User: How does a small helical binder hold a site where greasy side chains lie among charges and exposed backbone groups? The target is a bacterial DUF192 domain-containing protein.

Target sequence: MLLVLFLQLEKIEINNKILYVEIADNDQKRTLGLMFRKYLPDSMGMLFIFDSSGIYPFWMKNTYIPLSIAFIDENYKIIDIFDLEPLDETSIFPLKKFRYALEVNRNWFKRNNIKVGDKVKFLFLK

Starting binder, 84 residues: MKNHVEQVAEKYGLTLKEAFEAVEEGYFEILENAKRSEKLRIIEDFEKHYEKLIKRVEDEEEKKKIEESYKETKAELIRLYKES

Computed backbone of the complex, before any changes:
Amino acid sequence: MLLVLFLQLEKIEINNKILYVEIADNDQKRTLGLMFRKYLPDSMGMLFIFDSSGIYPFWMKNTYIPLSIAFIDENYKIIDIFDLEPLDETSIFPLKKFRYALEVNRNWFKRNNIKVGDKVKFLFLK
Amino acid sequence: MKNHVEQVAEKYGLTLKEAFEAVEEGYFEILENAKRSEKLRIIEDFEKHYEKLIKRVEDEEEKKKIEESYKETKAELIRLYKES
């Protein structure tokens, strides 16, 4: 029954670029994140969804893939982007509240000309 | 690789002291909304941020101001933890 749940992939779009994301929408999924993964395709990422807007810390404990993270507010706007250092257990968080966070391969935002202020379309939501 | 405070400083055109103070404000909100069982770990994370930052600050006056802010914030975070 539950095997299908951690293969949940959804589609998002940023500046006409499509990304396929795993959804982390509960405490267990958010805590696990991309830990222990050795590879992430450039067409994929992980979308973290929180129940309310807030400031939530992110870290790279047990996380080997070099990543970048975008923090996204309730209006689906990217409010900040950080680079995440593999295995660094100190937290990263923006100065403003967010509702969503998107982890991708390091430099994926830069390679796709995605910047703070850009809007993210959640194609799995109507 | 730039640490969290350094990334904040660069992004917002802040001094390291100003960036550290902005990060300190985030820790109050994170602690307030965290489960009690996680609050001690959050304080330890704050201590690690300070330790990484202070090694990279060369100006002695700025270093002293950051240390003063750190001590005040740590004391307040600990007080809030004990009261939670």

Advisor: It has to cover nonpolar patches while giving buried polar groups a partner. All structures and binding outcomes here are predicted, not measured. Each round alters the baseline, the best binder so far.

User: The first round makes V8→F, Y27→D and I30→Y. Binder V8 touches target F82 and L95, Y27 touches target F93, and I30 touches target I55, P57 and F93.

Advisor: The set is predicted to be strongly deleterious and is dropped. No reliable binding arrangement emerges. Crowding or a charge beside F93 could be responsible, but the substitutions cannot be separated.

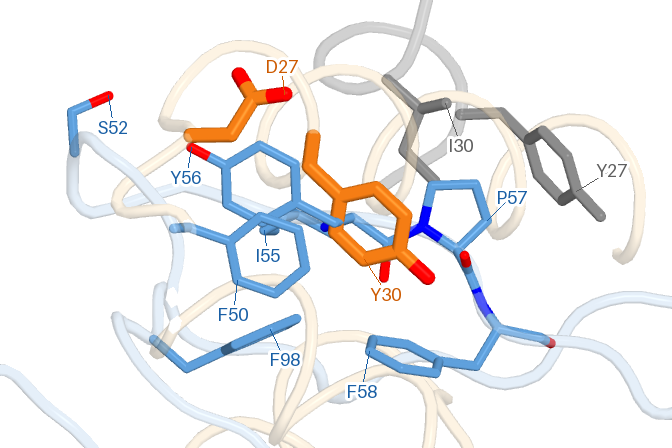
I30→Y and Y27→D, overlaid on the earlier pose near target I55, P57 and F58, with old side chains gray, new ones orange and target residues blue. These views use one predicted model apiece and draw its polar contacts as dashes; the text follows the consensus of the predictions, so the two can differ.

User: What about V8→L, E29→Q and D45→N? Binder E29 touches target I55 and forms a salt bridge with K97, while D45 hydrogen-bonds to target S91.

Advisor: These are predicted to be neutral, so the baseline stays. L8 keeps valine's partners, Q29 loses the bridge, and N45 adds a bond to the backbone of target E89. Binder K48 also pairs with E89, so gains may offset losses.

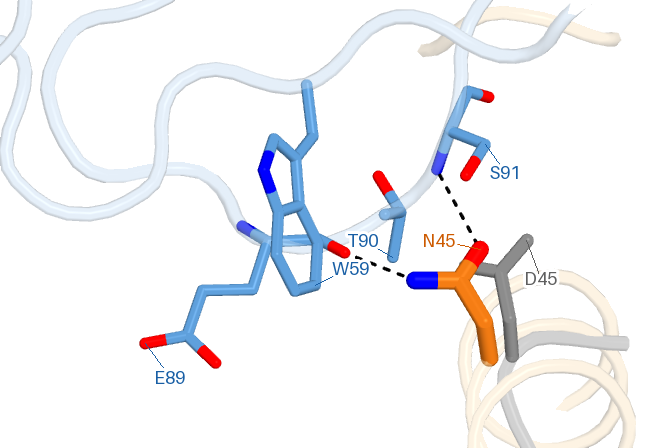
D45→N beside target W59, E89, T90 and S91.

User: Next come V23→I, I30→L and K52→Y. Binder V23 and I30 share target F93, and K52 pairs with target D88 and touches T90.

Advisor: The computed result is unfavorable, and they are discarded. I23 and L30 retain their contacts, with L30 also reaching target Y56, but Y52 finds no lasting partner. The lost charge pair is one plausible cause.

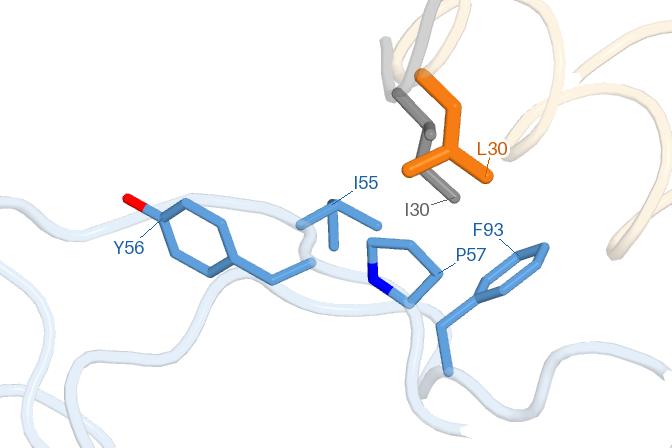
I30→L among target I55, Y56, P57 and F93.

User: And E29→Q alone, at the residue contacting target I55 and K97?

Advisor: It is predicted to be neutral and is not kept. Glutamine still lies against I55 without the salt bridge, suggesting that this pairing contributes little.

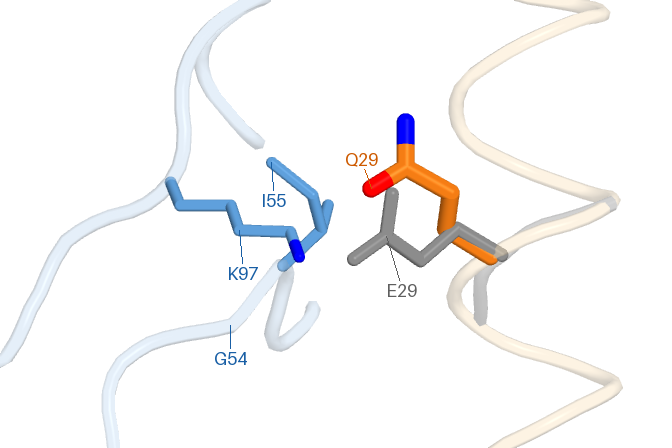
E29→Q near target G54, I55 and K97.

User: How do Y27→L, I30→V and D45→S fare? Binder Y27 and I30 meet target F93, and D45 bonds to target S91.

Advisor: Together they are predicted to be deleterious, leaving the baseline unchanged. All three keep their partners, but binder H49 loses target S91 and K52 loses target T90. Smaller side chains may make a looser fit.

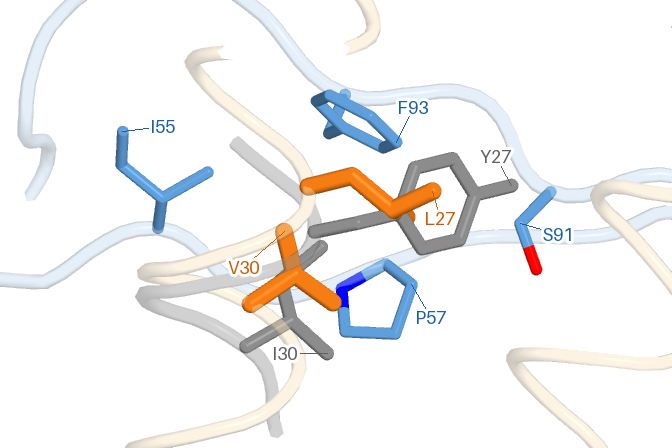
I30→V and Y27→L with target I55, P57, S91 and F93.

User: Binder H49 rests on target T90 and S91 and bonds to the S91 backbone. What does H49→L do?

Advisor: It is predicted to be beneficial and enters the baseline. Leucine makes no persistent target contact, and binder H4 loses its own bond to S91. The contacts do not explain the gain.

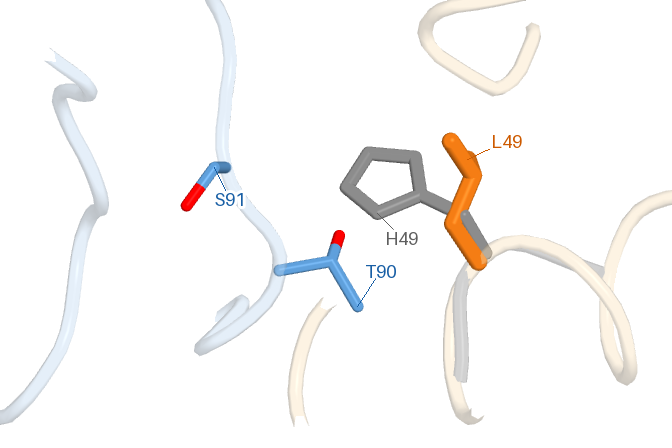
H49→L beside target T90 and S91.

User: Now V8→M, Y27→V and I30→W, whose original residues cover target F82, L95, F93, I55 and P57?

Advisor: This is computed to be highly unfavorable and is set aside, with the binder's placement left uncertain. Tryptophan may be too big for position 30, though either companion could share the blame.

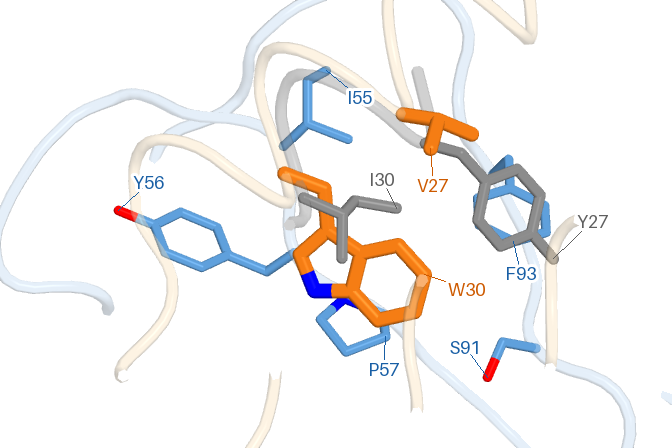
I30→W and Y27→V near target I55, Y56, P57 and F93.

User: Consider Y12→K, D45→N and Y70→F. Binder Y12 bonds to target D80 and touches L95, D45 bonds to target S91, and Y70 has no regular target contact.

Advisor: The combination is predicted to be beneficial, and all three carry forward. K12 only grazes L95, N45 keeps a bond to S91, and F70 stays off the interface. Binder H4 regains the S91 backbone and K48 pairs with target E89. Meanwhile binder V8 leaves L95, and E29 and K35 lose bridges to target K97 and D27. Removing negative charge near E89 might help, but no substitution can be credited individually.

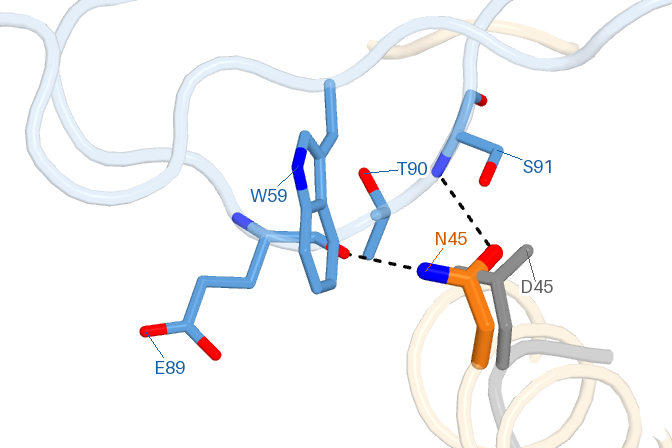
D45→N with target W59, E89, T90 and S91.

User: What if K48→M replaces the lysine paired with target E89?

Advisor: The prediction is neutral, so lysine stays. Methionine lies along target E89 and T90, and binder E29 recovers target K97, perhaps compensating for the lost pair.

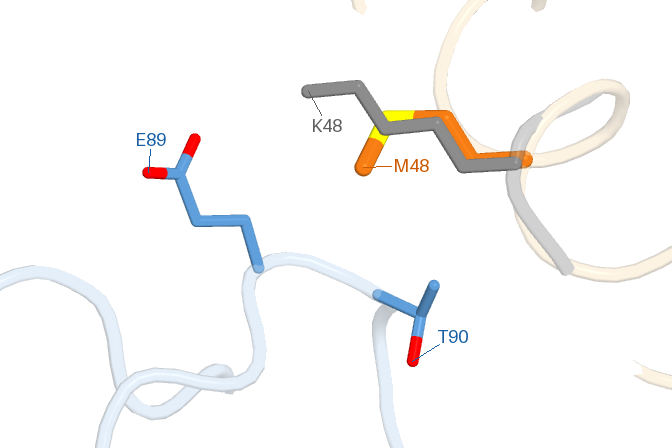
K48→M beside target E89 and T90.

User: And E29→L, N45→F and K48→R? The old residues respectively touch target I55, bond to S91 and pair with E89.

Advisor: They are predicted to be severely deleterious and are not adopted. L29 and R48 hardly reach the target. F45 lies against target W59 and S91 but cannot hydrogen-bond through its side chain. Although binder Y27 gains a bond to S91, this polar spot may suit a large ring poorly.

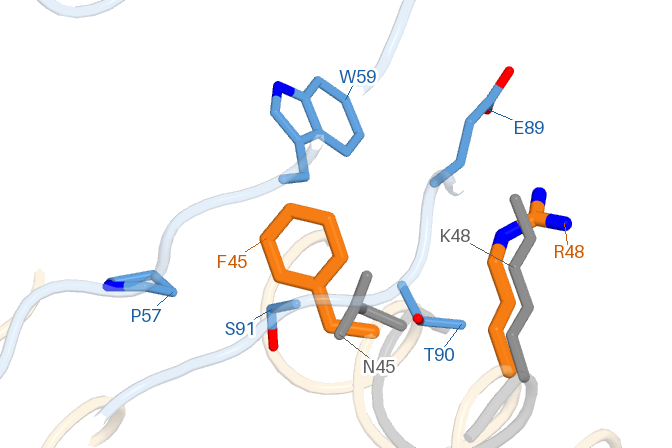
N45→F and K48→R near target W59, E89, T90 and S91.

User: Binder E44 makes no consistent target contact. Does E44→D matter?

Advisor: It is predicted to be neutral, and the baseline stands. Aspartate also stays clear of the target. Binder E29 gains its bridge while K48 loses its own, possibly an even trade.

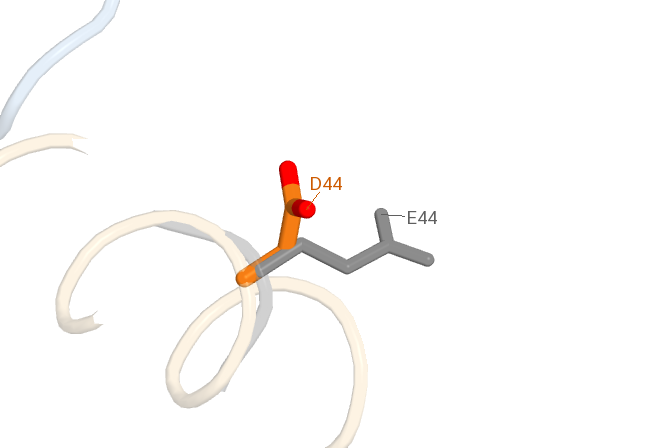
E44→D, with no target residue close enough to draw.

User: What about K12→V, where lysine just brushes target L95?

Advisor: Valine is computed to be very unfavorable and is dropped. It makes no sustained target contact, but losing so light a touch hardly explains the result. Its branched side chain may suit helix 1 less well than lysine or tyrosine.

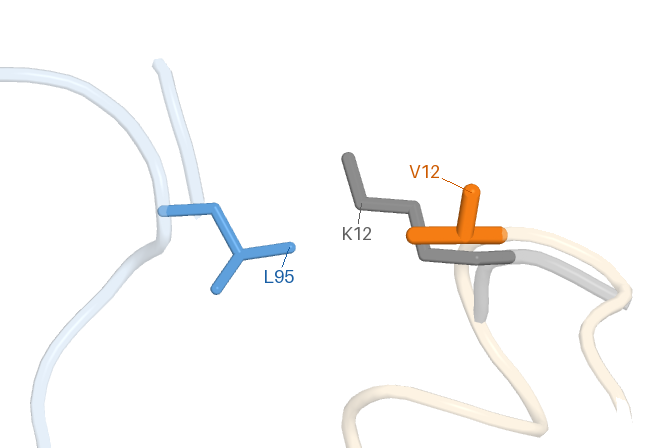
K12→V near target L95.

User: Binder L49 now skims target T90. How does L49→G fare?

Advisor: Glycine is predicted to be beneficial and joins the baseline. It too only skims T90, while binder E29 regains target K97 and R41 leaves target W59. Since histidine, leucine and glycine do progressively better, less bulk may help the helix settle, though the contacts do not establish this.

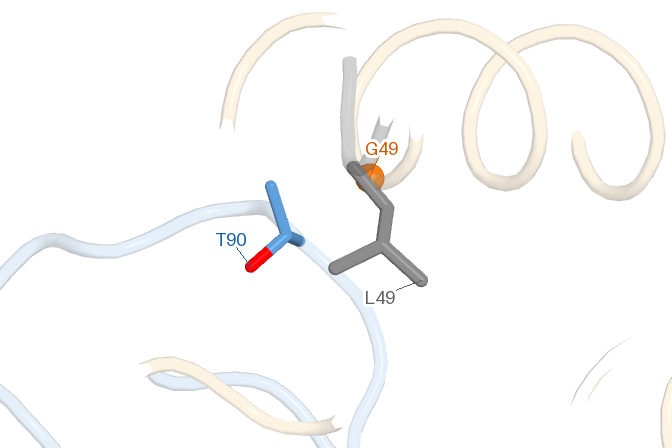
L49→G beside target T90.

User: Then Q7→S, E29→D and K48→R? Binder Q7 touches target F82 and D83 and bonds to the D83 backbone, while E29 and K48 pair with target K97 and E89.

Advisor: The computed effect is unfavorable, so none is kept. S7 retains only F82, and D29 and R48 touch target I55 and T90 without their bridges. Binder K35 regains target D27, which apparently cannot offset the combined losses.

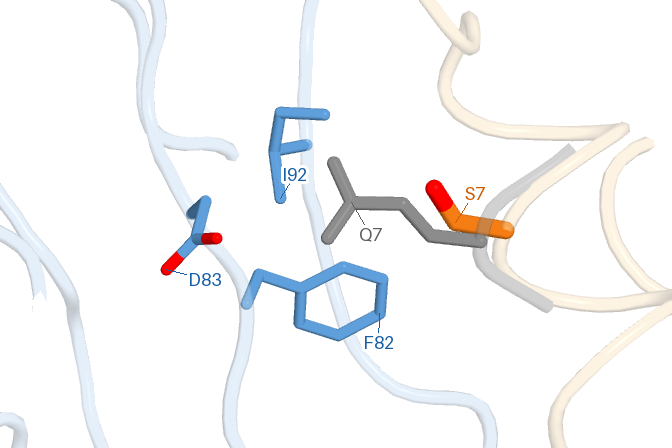
Q7→S near target F82, D83 and I92.

User: What does Q7→F do alone, at that same contact with target F82 and D83?

Advisor: It is predicted to be strongly deleterious, and glutamine remains. The ring touches F82, but the backbone bond disappears and binder V8 loses F82. Phenylalanine probably both removes a polar anchor and disturbs its neighbor.

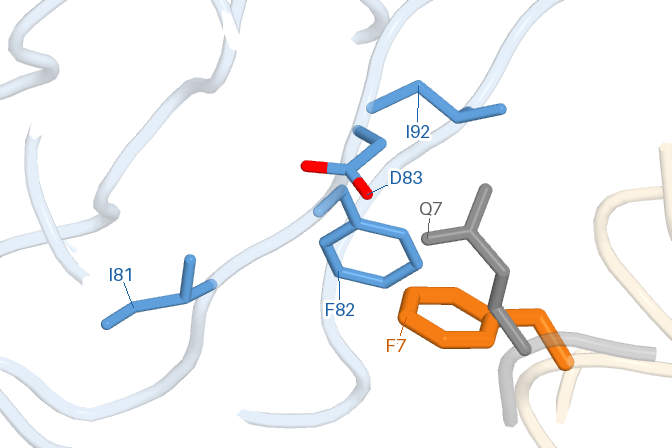
Q7→F with target I81, F82, D83 and I92.

User: Binder H4 sits against target F82, I92 and F93 and bonds to the backbone of S91 and F93. What about H4→L?

Advisor: That is predicted to be deleterious and is discarded. Leucine keeps the nonpolar contacts but loses both bonds, and binder N45 lets go of S91. Histidine seems valuable for combining packing with hydrogen bonding.

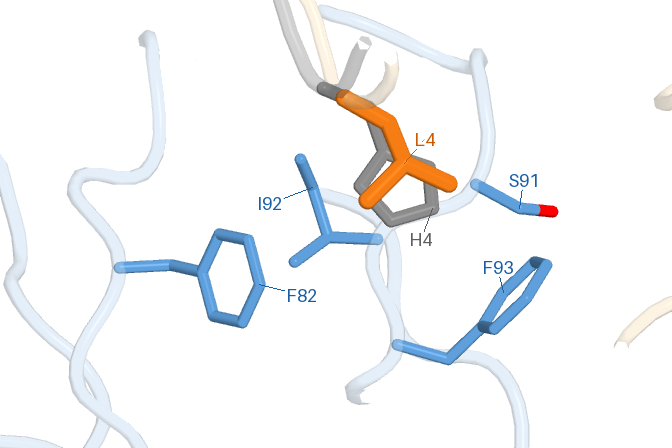
H4→L among target F82, S91, I92 and F93.

User: Which design comes out best overall?

Advisor: The one carrying Y12→K, D45→N, H49→G and Y70→F. It is predicted to be far better than the start, with a confidently modelled interface.

Final binder: MKNHVEQVAEKKGLTLKEAFEAVEEGYFEILENAKRSEKLRIIENFEKGYEKLIKRVEDEEEKKKIEESFKETKAELIRLYKES

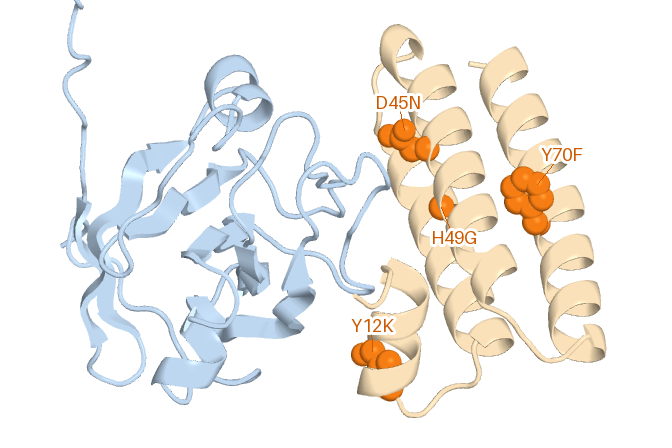
The final complex, with the target pale blue, the binder pale orange and side chains that differ from the start as orange spheres.

User: So what does this target want from a binder?

Advisor: The predictions favor hydrogen-bonding side chains facing its backbone: binder H4 at target S91 and F93, and Q7 at D83. Binder K11 also pairs with target D80, though it goes untested.

Nonpolar cover comes from binder V8 on target F82, A22 on L95, and V23, Y27 and I30 around F93. Large rings at 8 or 30 look risky, on evidence from combined substitutions only.

Along helix 3, the predictions favor glycine at 49 and are consistent with a small polar residue at 45 and a lysine at 52 facing target D88. The salt bridges from binder 29 and 48 appear individually dispensable. They argue against leucine at 4, phenylalanine at 7 and valine at 12.